The starting design is a nanobody aimed at a DUF4237 domain-containing protein from Eubacteriales. Nothing here is measured in the lab: all structures and binding effects are computational predictions.

The target sequence, possibly one domain of the protein: MLGRLLSGKAIGTDELVVRDTKFLDADENIDWEKWAPNGGRVPGTIKENQTIPAGTIIDRYGSQWGKYTSPAGVPYEQRALPYIENPNAYHKYEVLKPIDNVTISEIAPAFEQVGAGIQYELPNNIKKLKELDYIKEIK

The starting nanobody: QLQLVESGGGLVQAGGSMRLSCAASRNFFDIVVGWHRQAPGKQRELVAKIFVAFTSYADSVKGRFTISRDNTKNTVYLQMNSLKVEDTAVYYCAAYEYAVKTTYWGQGTQVTVSS

Here is the predicted structure of the unmutated complex.
């Protein structure tokens, strides 16, 4: 899939569009290593093998093929994402049973965003976790 | 609503220890929870904070106070060791929920440290 589509994309899509082309490498892919080193994690704040308990509400700007989420409601700029904020790409999930093997960290400044939010790196992508009844999407 | 009920306060001698509890009416794993205190004639100040797996402390209590959470009981604790007379205050539990941008406060519990 093309990583980004410029001009001509229909209004109201869930496509993620970079906020500034300087965030791209020579192949027009997001340059994650340059702008968000260490996977966007603040060194010294990385907590591996954590469990998110049932009843927790998490969210994500992005497709069900991703595994990076946050506590629901963390302000957009604290996620330090390279994209224009797109409400159509926003998804909220309820945790139905405990999710083990989660990596939790603070989010470092990146892509000219302040960071300082929290990310949950799930043990699998959203689609798989939904199939296994670990999470369900909520309104 | 999120309802918060503090407990554990009372009278203690300087050098002693005390544990405060803040019980919540629902799961607050990813809610920002803090202990604040207000001494007579002083402004309310943040003492300790816990959010998910991260904690922070006011300089005046570092090394003496520990904040922790038990997710199975929906309860946050403040363990206070090596208490000093200047720790005397009403201690409040506060919780901030990002999704609704709302802060909830408990009723407060008195801690009195005698010399």
């Amino acid at each position: 899939m093309l990583g980004r589509l410029l001009s001509g994309k229909a209004i109201g899509t869930d496509e993620l569009v970079v906020r500034d082309t300087k965030f791209l490498d020579a192949d027009e892919n997001i340059d994650w290593e340059k702008w968000a080193p260490n996977g966007g994690r603040v060194p010294g704040t990385i907590k591996e093998n954590q469990t998110i308990p049932a009843g927790t509400i998490i969210d994500r700007y992005g497709s069900q093929w991703g595994k990076y989420t946050s506590p629901a409601g963390v302000p957009y700029e604290q996620r330090a994402l390279p994209y224009i904020e797109n409400p159509n790409a926003y998804h909220k999930y309820e945790v139905l049973k405990p999710i083990d093997n989660v990596t939790i960290s603070e989010i470092a400044p990146a892509f000219e965003q302040v960071g300082a939010g929290i990310q949950y790196e799930l043990p699998n992508n959203i689609k798989k976790l939904k199939e296994l009844d670990y999470i369900k999407e909520i309104k | 609503q999120l309802q918060l009920v503090e407990s554990g306060g009372g009278l203690v001698q300087a050098g002693g220890s005390m544990r405060l509890s803040c019980a919540a009416s629902r799961n607050f794993f990813d809610i920002v929870v803090g202990w604040h205190r207000q001494a007579p004639g002083k402004q309310r100040e943040l003492v300790a904070k816990i959010f998910v797996a991260f904690t922070s402390y006011a300089d005046s209590v570092k090394g003496r106070f520990t904040i922790s959470r038990d997710n199975t009981k929906n309860t946050v604790y403040l363990q206070m060791n090596s208490l000093k007379v200047e720790d005397t205050a009403v201690y409040y539990c506060a919780a901030y929920e990002y999704a609704v941008k709302t802060t909830y406060w408990g009723q407060g519990t008195q801690v009195t440290v005698s010399s």

Numbering runs sequentially along each chain, with no antibody scheme. All three binding loops meet the target. In CDR1, N27 hydrogen-bonds to the backbone of target A54, while F29 and D30 rest on a largely nonpolar patch. CDR2, from F51 to F54, covers a surface that includes target K47, I104 and I118. CDR3 lays Y98 against a target loop.

## Variant 1: F29M and V52D

Binder F29 sits against target I52, P53 and Y120, and binder V52 against target I104 and Y120. With F29M and V52D together, predicted binding heads sharply downward, so the starting design remains the current lead.

The variant has no reliable pose to inspect. Losing an aromatic ring or putting a charge on a greasy surface could each be costly, and this pair cannot separate the two.

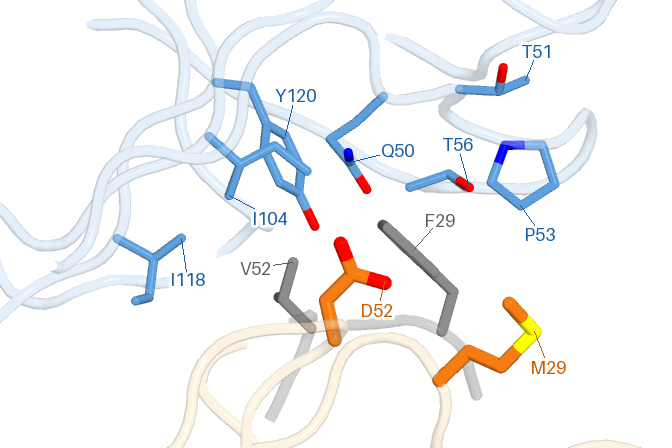
F29M and V52D near target P53, I104 and Y120, with old side chains gray, new ones orange and target residues blue. Only one of the repeated predictions is pictured each time, with dashes for its possible hydrogen bonds; some don't hold up in repeat predictions, and the text doesn't count them.

## Variant 2: F29V

F29V alone replaces the ring lying on target I52, P53 and Y120 with a short, branched side chain. It is expected to weaken binding greatly and is dropped.

Again, no dependable pose emerges. Valine is still hydrophobic, which suggests that this site also needs the reach or flat shape of phenylalanine.

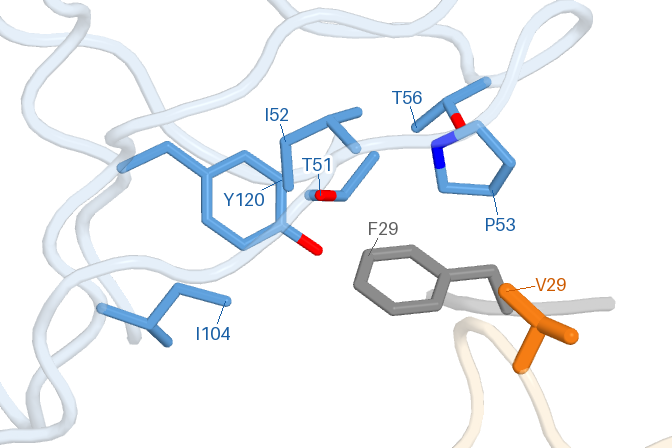
F29V beside target I52, P53 and Y120.

## Variant 3: F29R and F54G

F29R brings a charge to the same patch, while F54G removes the ring spanning target T45, K47, I104, S105, E106 and I118. Next to the current lead, this variant is predicted to bind far worse, and neither mutation is kept.

Its placement is too uncertain to assign contacts. Given F29V, losing F29 may be explanation enough, though glycine could also loosen CDR2.

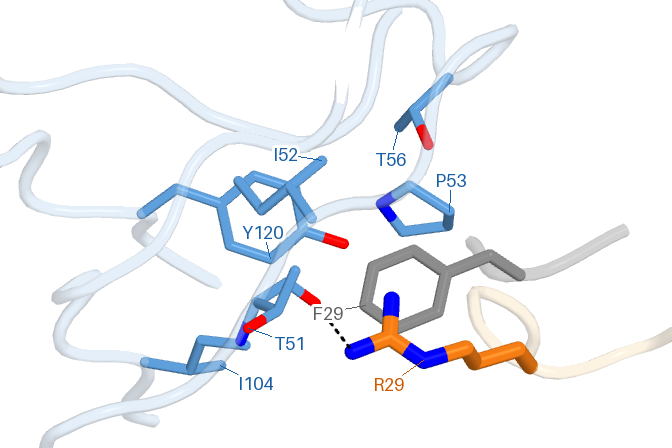
F29R beside target I52, P53 and Y120.

## Variant 4: N27V and Y98Q

N27V removes the amide that bonds to target A54, and Y98Q replaces the ring on target G73, V74 and P75. Computed binding stays about where it was, so the lead is unchanged.

V27 now leans on target G55, Q98 still reaches target G73 and P75, and the binder's framework residue N71 meets target P53. Either the lost contacts matter little or the new ones compensate.

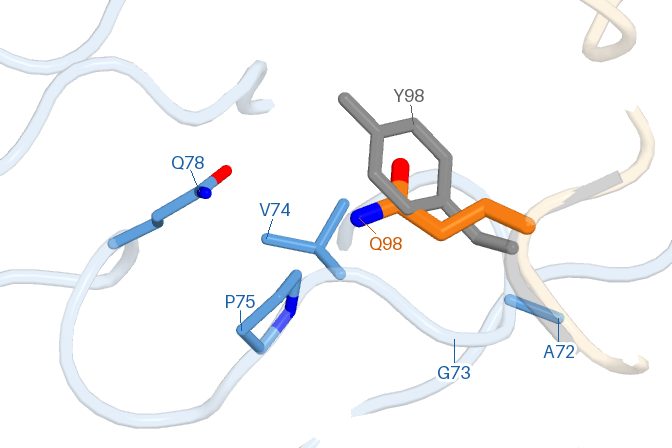
Y98Q along target G73, V74 and P75.

## Variant 5: D30R

Binder D30 rests on target P71, and D30R swaps this short acid for a long, positive side chain. The predicted direction is steeply down, and the mutation is discarded.

With no trustworthy pose, the cause is a guess, but arginine may simply be too large for the space.

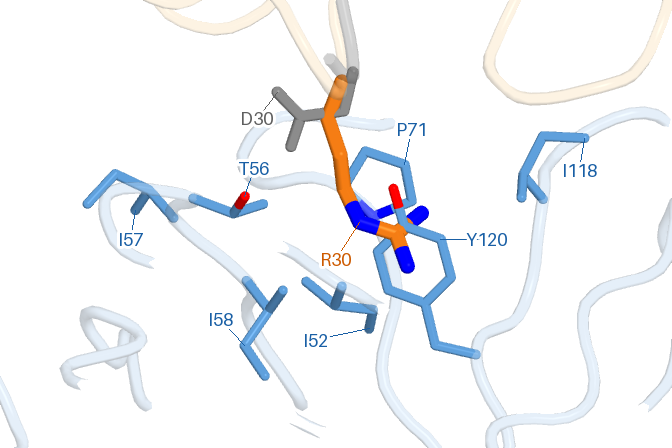
D30R overlaid on the earlier design's pose, near target I57, P71 and Y120.

## Variant 6: F54N

F54N puts a small amide in place of the ring covering target T45, K47, I104, S105, E106 and I118. It is expected to leave binding roughly as is, and the lead keeps F54.

N54 only grazes target T45, K47, E106 and I118. The contacts don't explain why that costs so little, a reminder that a broad footprint need not make a residue essential.

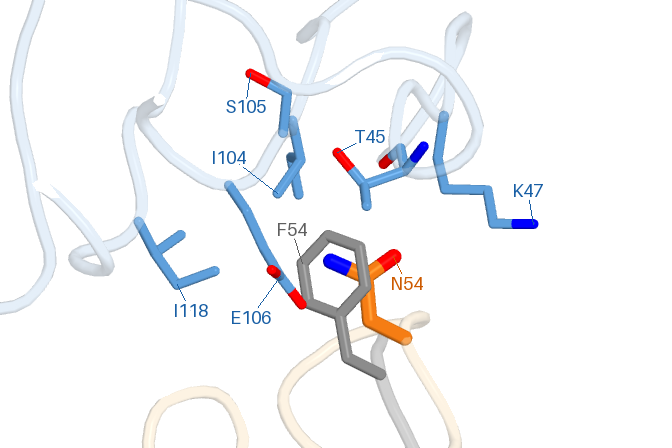
F54N near target T45, K47, E106 and I118.

## Variant 7: D30S

D30S trades the acid on target P71 for a small, neutral hydroxyl side chain. Compared with the current lead, the variant is predicted to bind better, and it takes over.

S30 keeps that contact and hydrogen-bonds to target Y120. Over in CDR3, binder A99 settles against target A72 and forms a backbone-to-backbone hydrogen bond with it. A neutral polar group probably suits this spot because it sheds water more easily than a charge does.

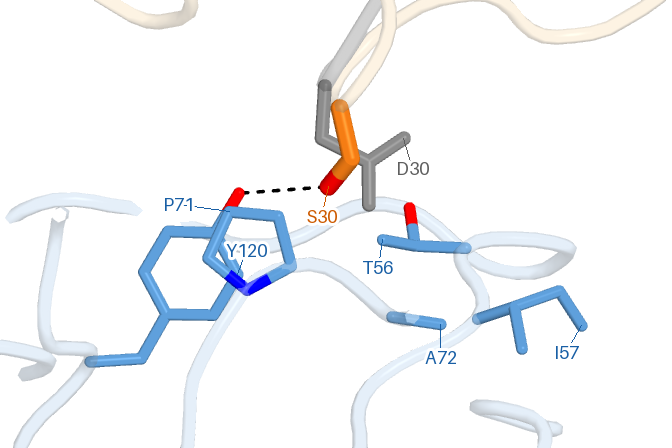
D30S beside target P71, A72 and Y120.

## Variant 8: F29L and Y98V

F29L changes the ring on target I52, P53 and Y120, and Y98V changes the one on target G73, V74 and P75. Modelled binding goes down a long way, so the D30S design stays in front.

No clear pose is available. Since Y98 was replaceable in variant 4, suspicion falls on F29L, although valine at binder position 98 may contribute.

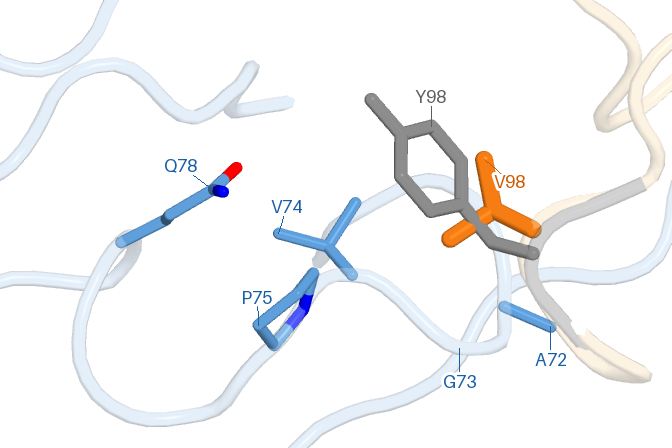
Y98V overlaid on the earlier design's pose, by target G73, V74 and P75.

## Variant 9: S30N and F51V

S30N lengthens the residue touching target P71 and Y120, while F51V trims the ring on target P71 and I118. Predicted binding moves upward, and both mutations join the current lead.

N30 retains serine's contacts and adds a hydrogen bond to the backbone of target I57. V51 keeps only target I118, while binder Y98 now reaches target P71. The added bond is a plausible cause, but this comparison alone cannot assign credit.

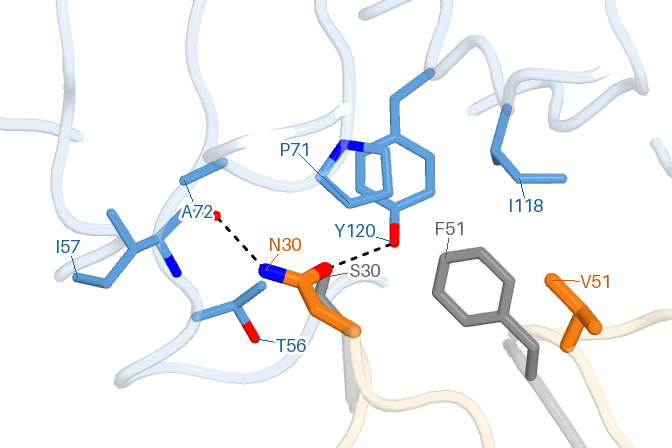
S30N and F51V among target I57, P71, I118 and Y120.

## Variant 10: A99S

Binder A99 hydrogen-bonds through its backbone to target A72. A99S, which adds a hydroxyl, is expected to make little difference to binding and is not adopted.

S99 merely brushes target A72 and G73, suggesting that the backbone bond is not a major support.

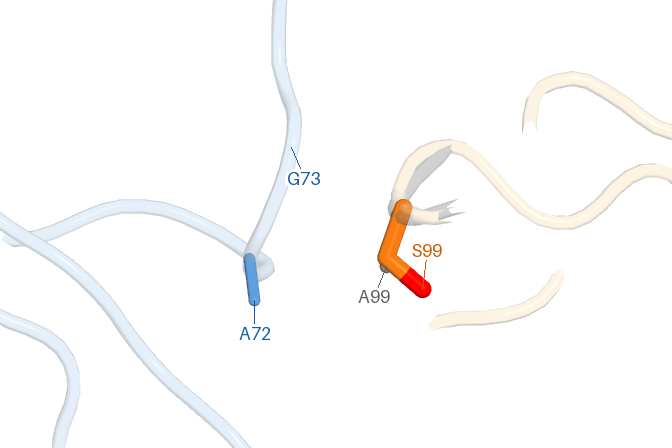
A99S next to target A72 and G73.

## Variant 11: N30S

N30S returns serine to the position touching target I57, P71 and Y120, leaving binder V51 in place. Next to the current lead, this variant is predicted to bind worse, so N30 stays.

S30 holds on to target P71 and Y120 but loses the bond to the I57 backbone. This isolates asparagine's advantage, which likely comes from an amide long enough to bridge both hydrogen-bond partners.

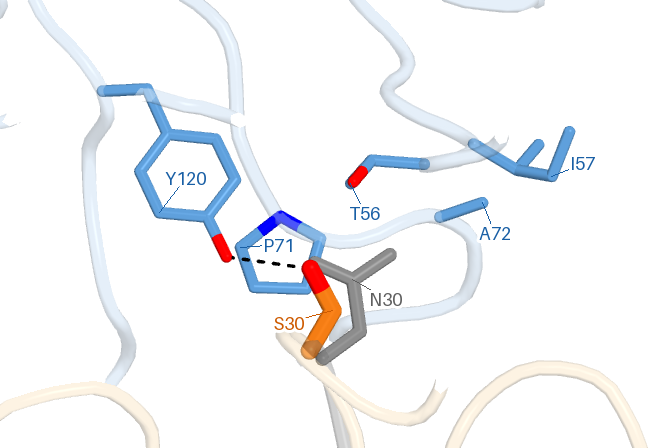
N30S beside target I57, P71 and Y120.

## Variant 12: F29I and F54Y

F29I replaces a ring that now touches target I104 as well as I52, P53 and Y120. F54Y adds a hydroxyl to the ring over target K47, E106 and their neighbors. Computed binding falls steeply, and the lead stands.

The pose is unresolved. The result fits the other F29 replacements, though a penalty from tyrosine cannot be excluded.

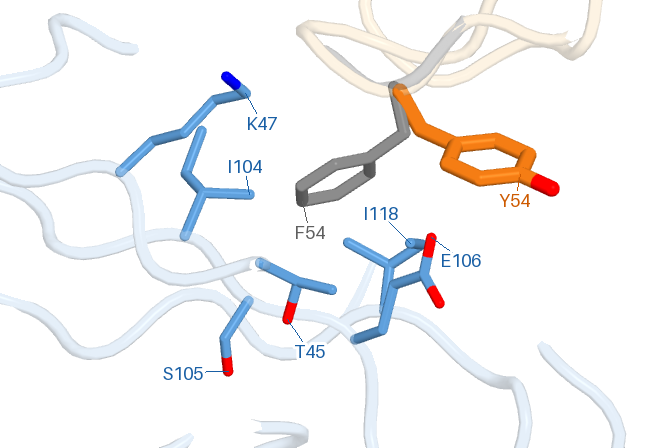
F54Y overlaid on the earlier design's pose, near target T45, K47 and E106.

## Variant 13: A53V

Binder A53 touches target K47, and A53V gives it a branched side chain. The predicted direction for binding is up, making this the current lead.

V53 keeps that contact and extends to target I104. The extra methyl groups probably fill spare room and cover more nonpolar surface.

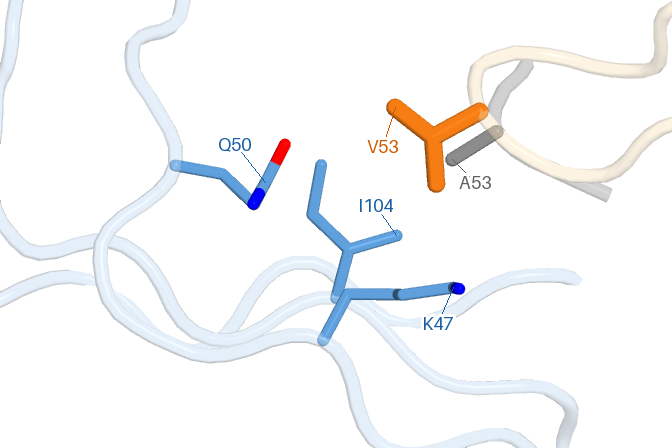
A53V near target K47, Q50 and I104.

## Variant 14: V52L

Next door, V52L lengthens a side chain nestled against target I104, I118 and Y120. It is expected to weaken binding severely, so V52 is retained.

L52 still meets target I118 and Y120 but exchanges I104 for P71. Both side chains are hydrophobic, so the likely problem is shape, with leucine sitting poorly where compact valine fits.

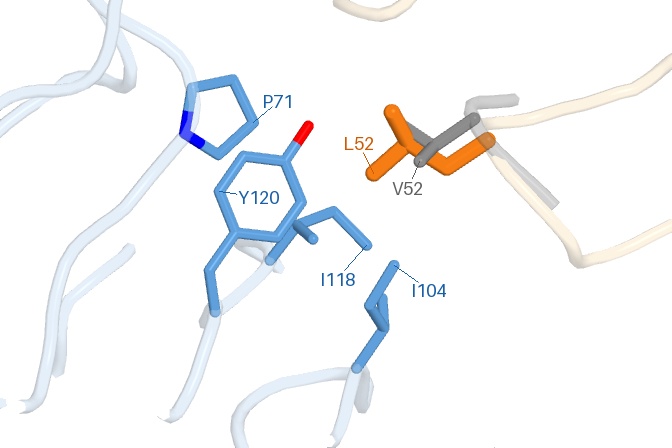
V52L among target P71, I104, I118 and Y120.

## Variant 15: I31F

I31F puts a ring at a CDR1 position that has no consistent contact with the target. Against the current lead, the variant is predicted to bind better, and the mutation is kept.

F31 makes no lasting contact either, and binder F29 loses touch with target I104. The contacts don't explain the gain, though an indirect effect on loop shape is possible.

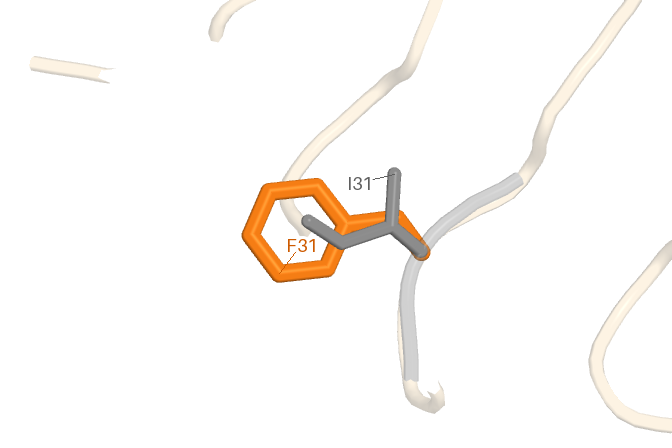
I31F, with no target residue close enough to be drawn.

## What this target wants

The best design overall carries D30N, I31F, F51V and A53V. Its interface is modelled with confidence, and it is predicted to bind far better than the start.

Its sequence: QLQLVESGGGLVQAGGSMRLSCAASRNFFNFVVGWHRQAPGKQRELVAKIVVVFTSYADSVKGRFTISRDNTKNTVYLQMNSLKVEDTAVYYCAAYEYAVKTTYWGQGTQVTVSS

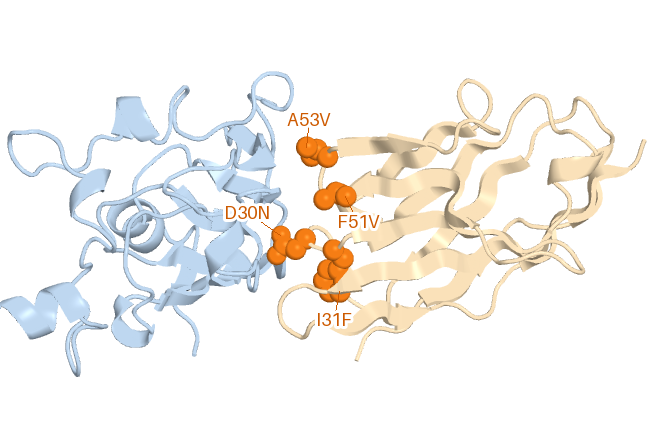
The final complex, with the target pale blue, the binder pale orange and side chains that differ from the start as orange spheres.

The predictions favor an interface built on binder positions 29, 30 and 52. That means phenylalanine at 29 against target I52, P53 and Y120, and compact valine at 52 against target I104 and Y120. At 30 they prefer a small, neutral hydrogen-bonding residue, especially asparagine, which links target Y120 and the I57 backbone.

Around that core, valine at binder position 53 and phenylalanine at 31 are predicted to help. Positions 27, 51, 54, 98 and 99 look more forgiving, although 27, 51 and 98 were changed only in pairs. The predictions argue against replacing F29, putting arginine at 30, or lengthening V52 to leucine. Aspartate at 52 is also suspect, though it was never tried alone.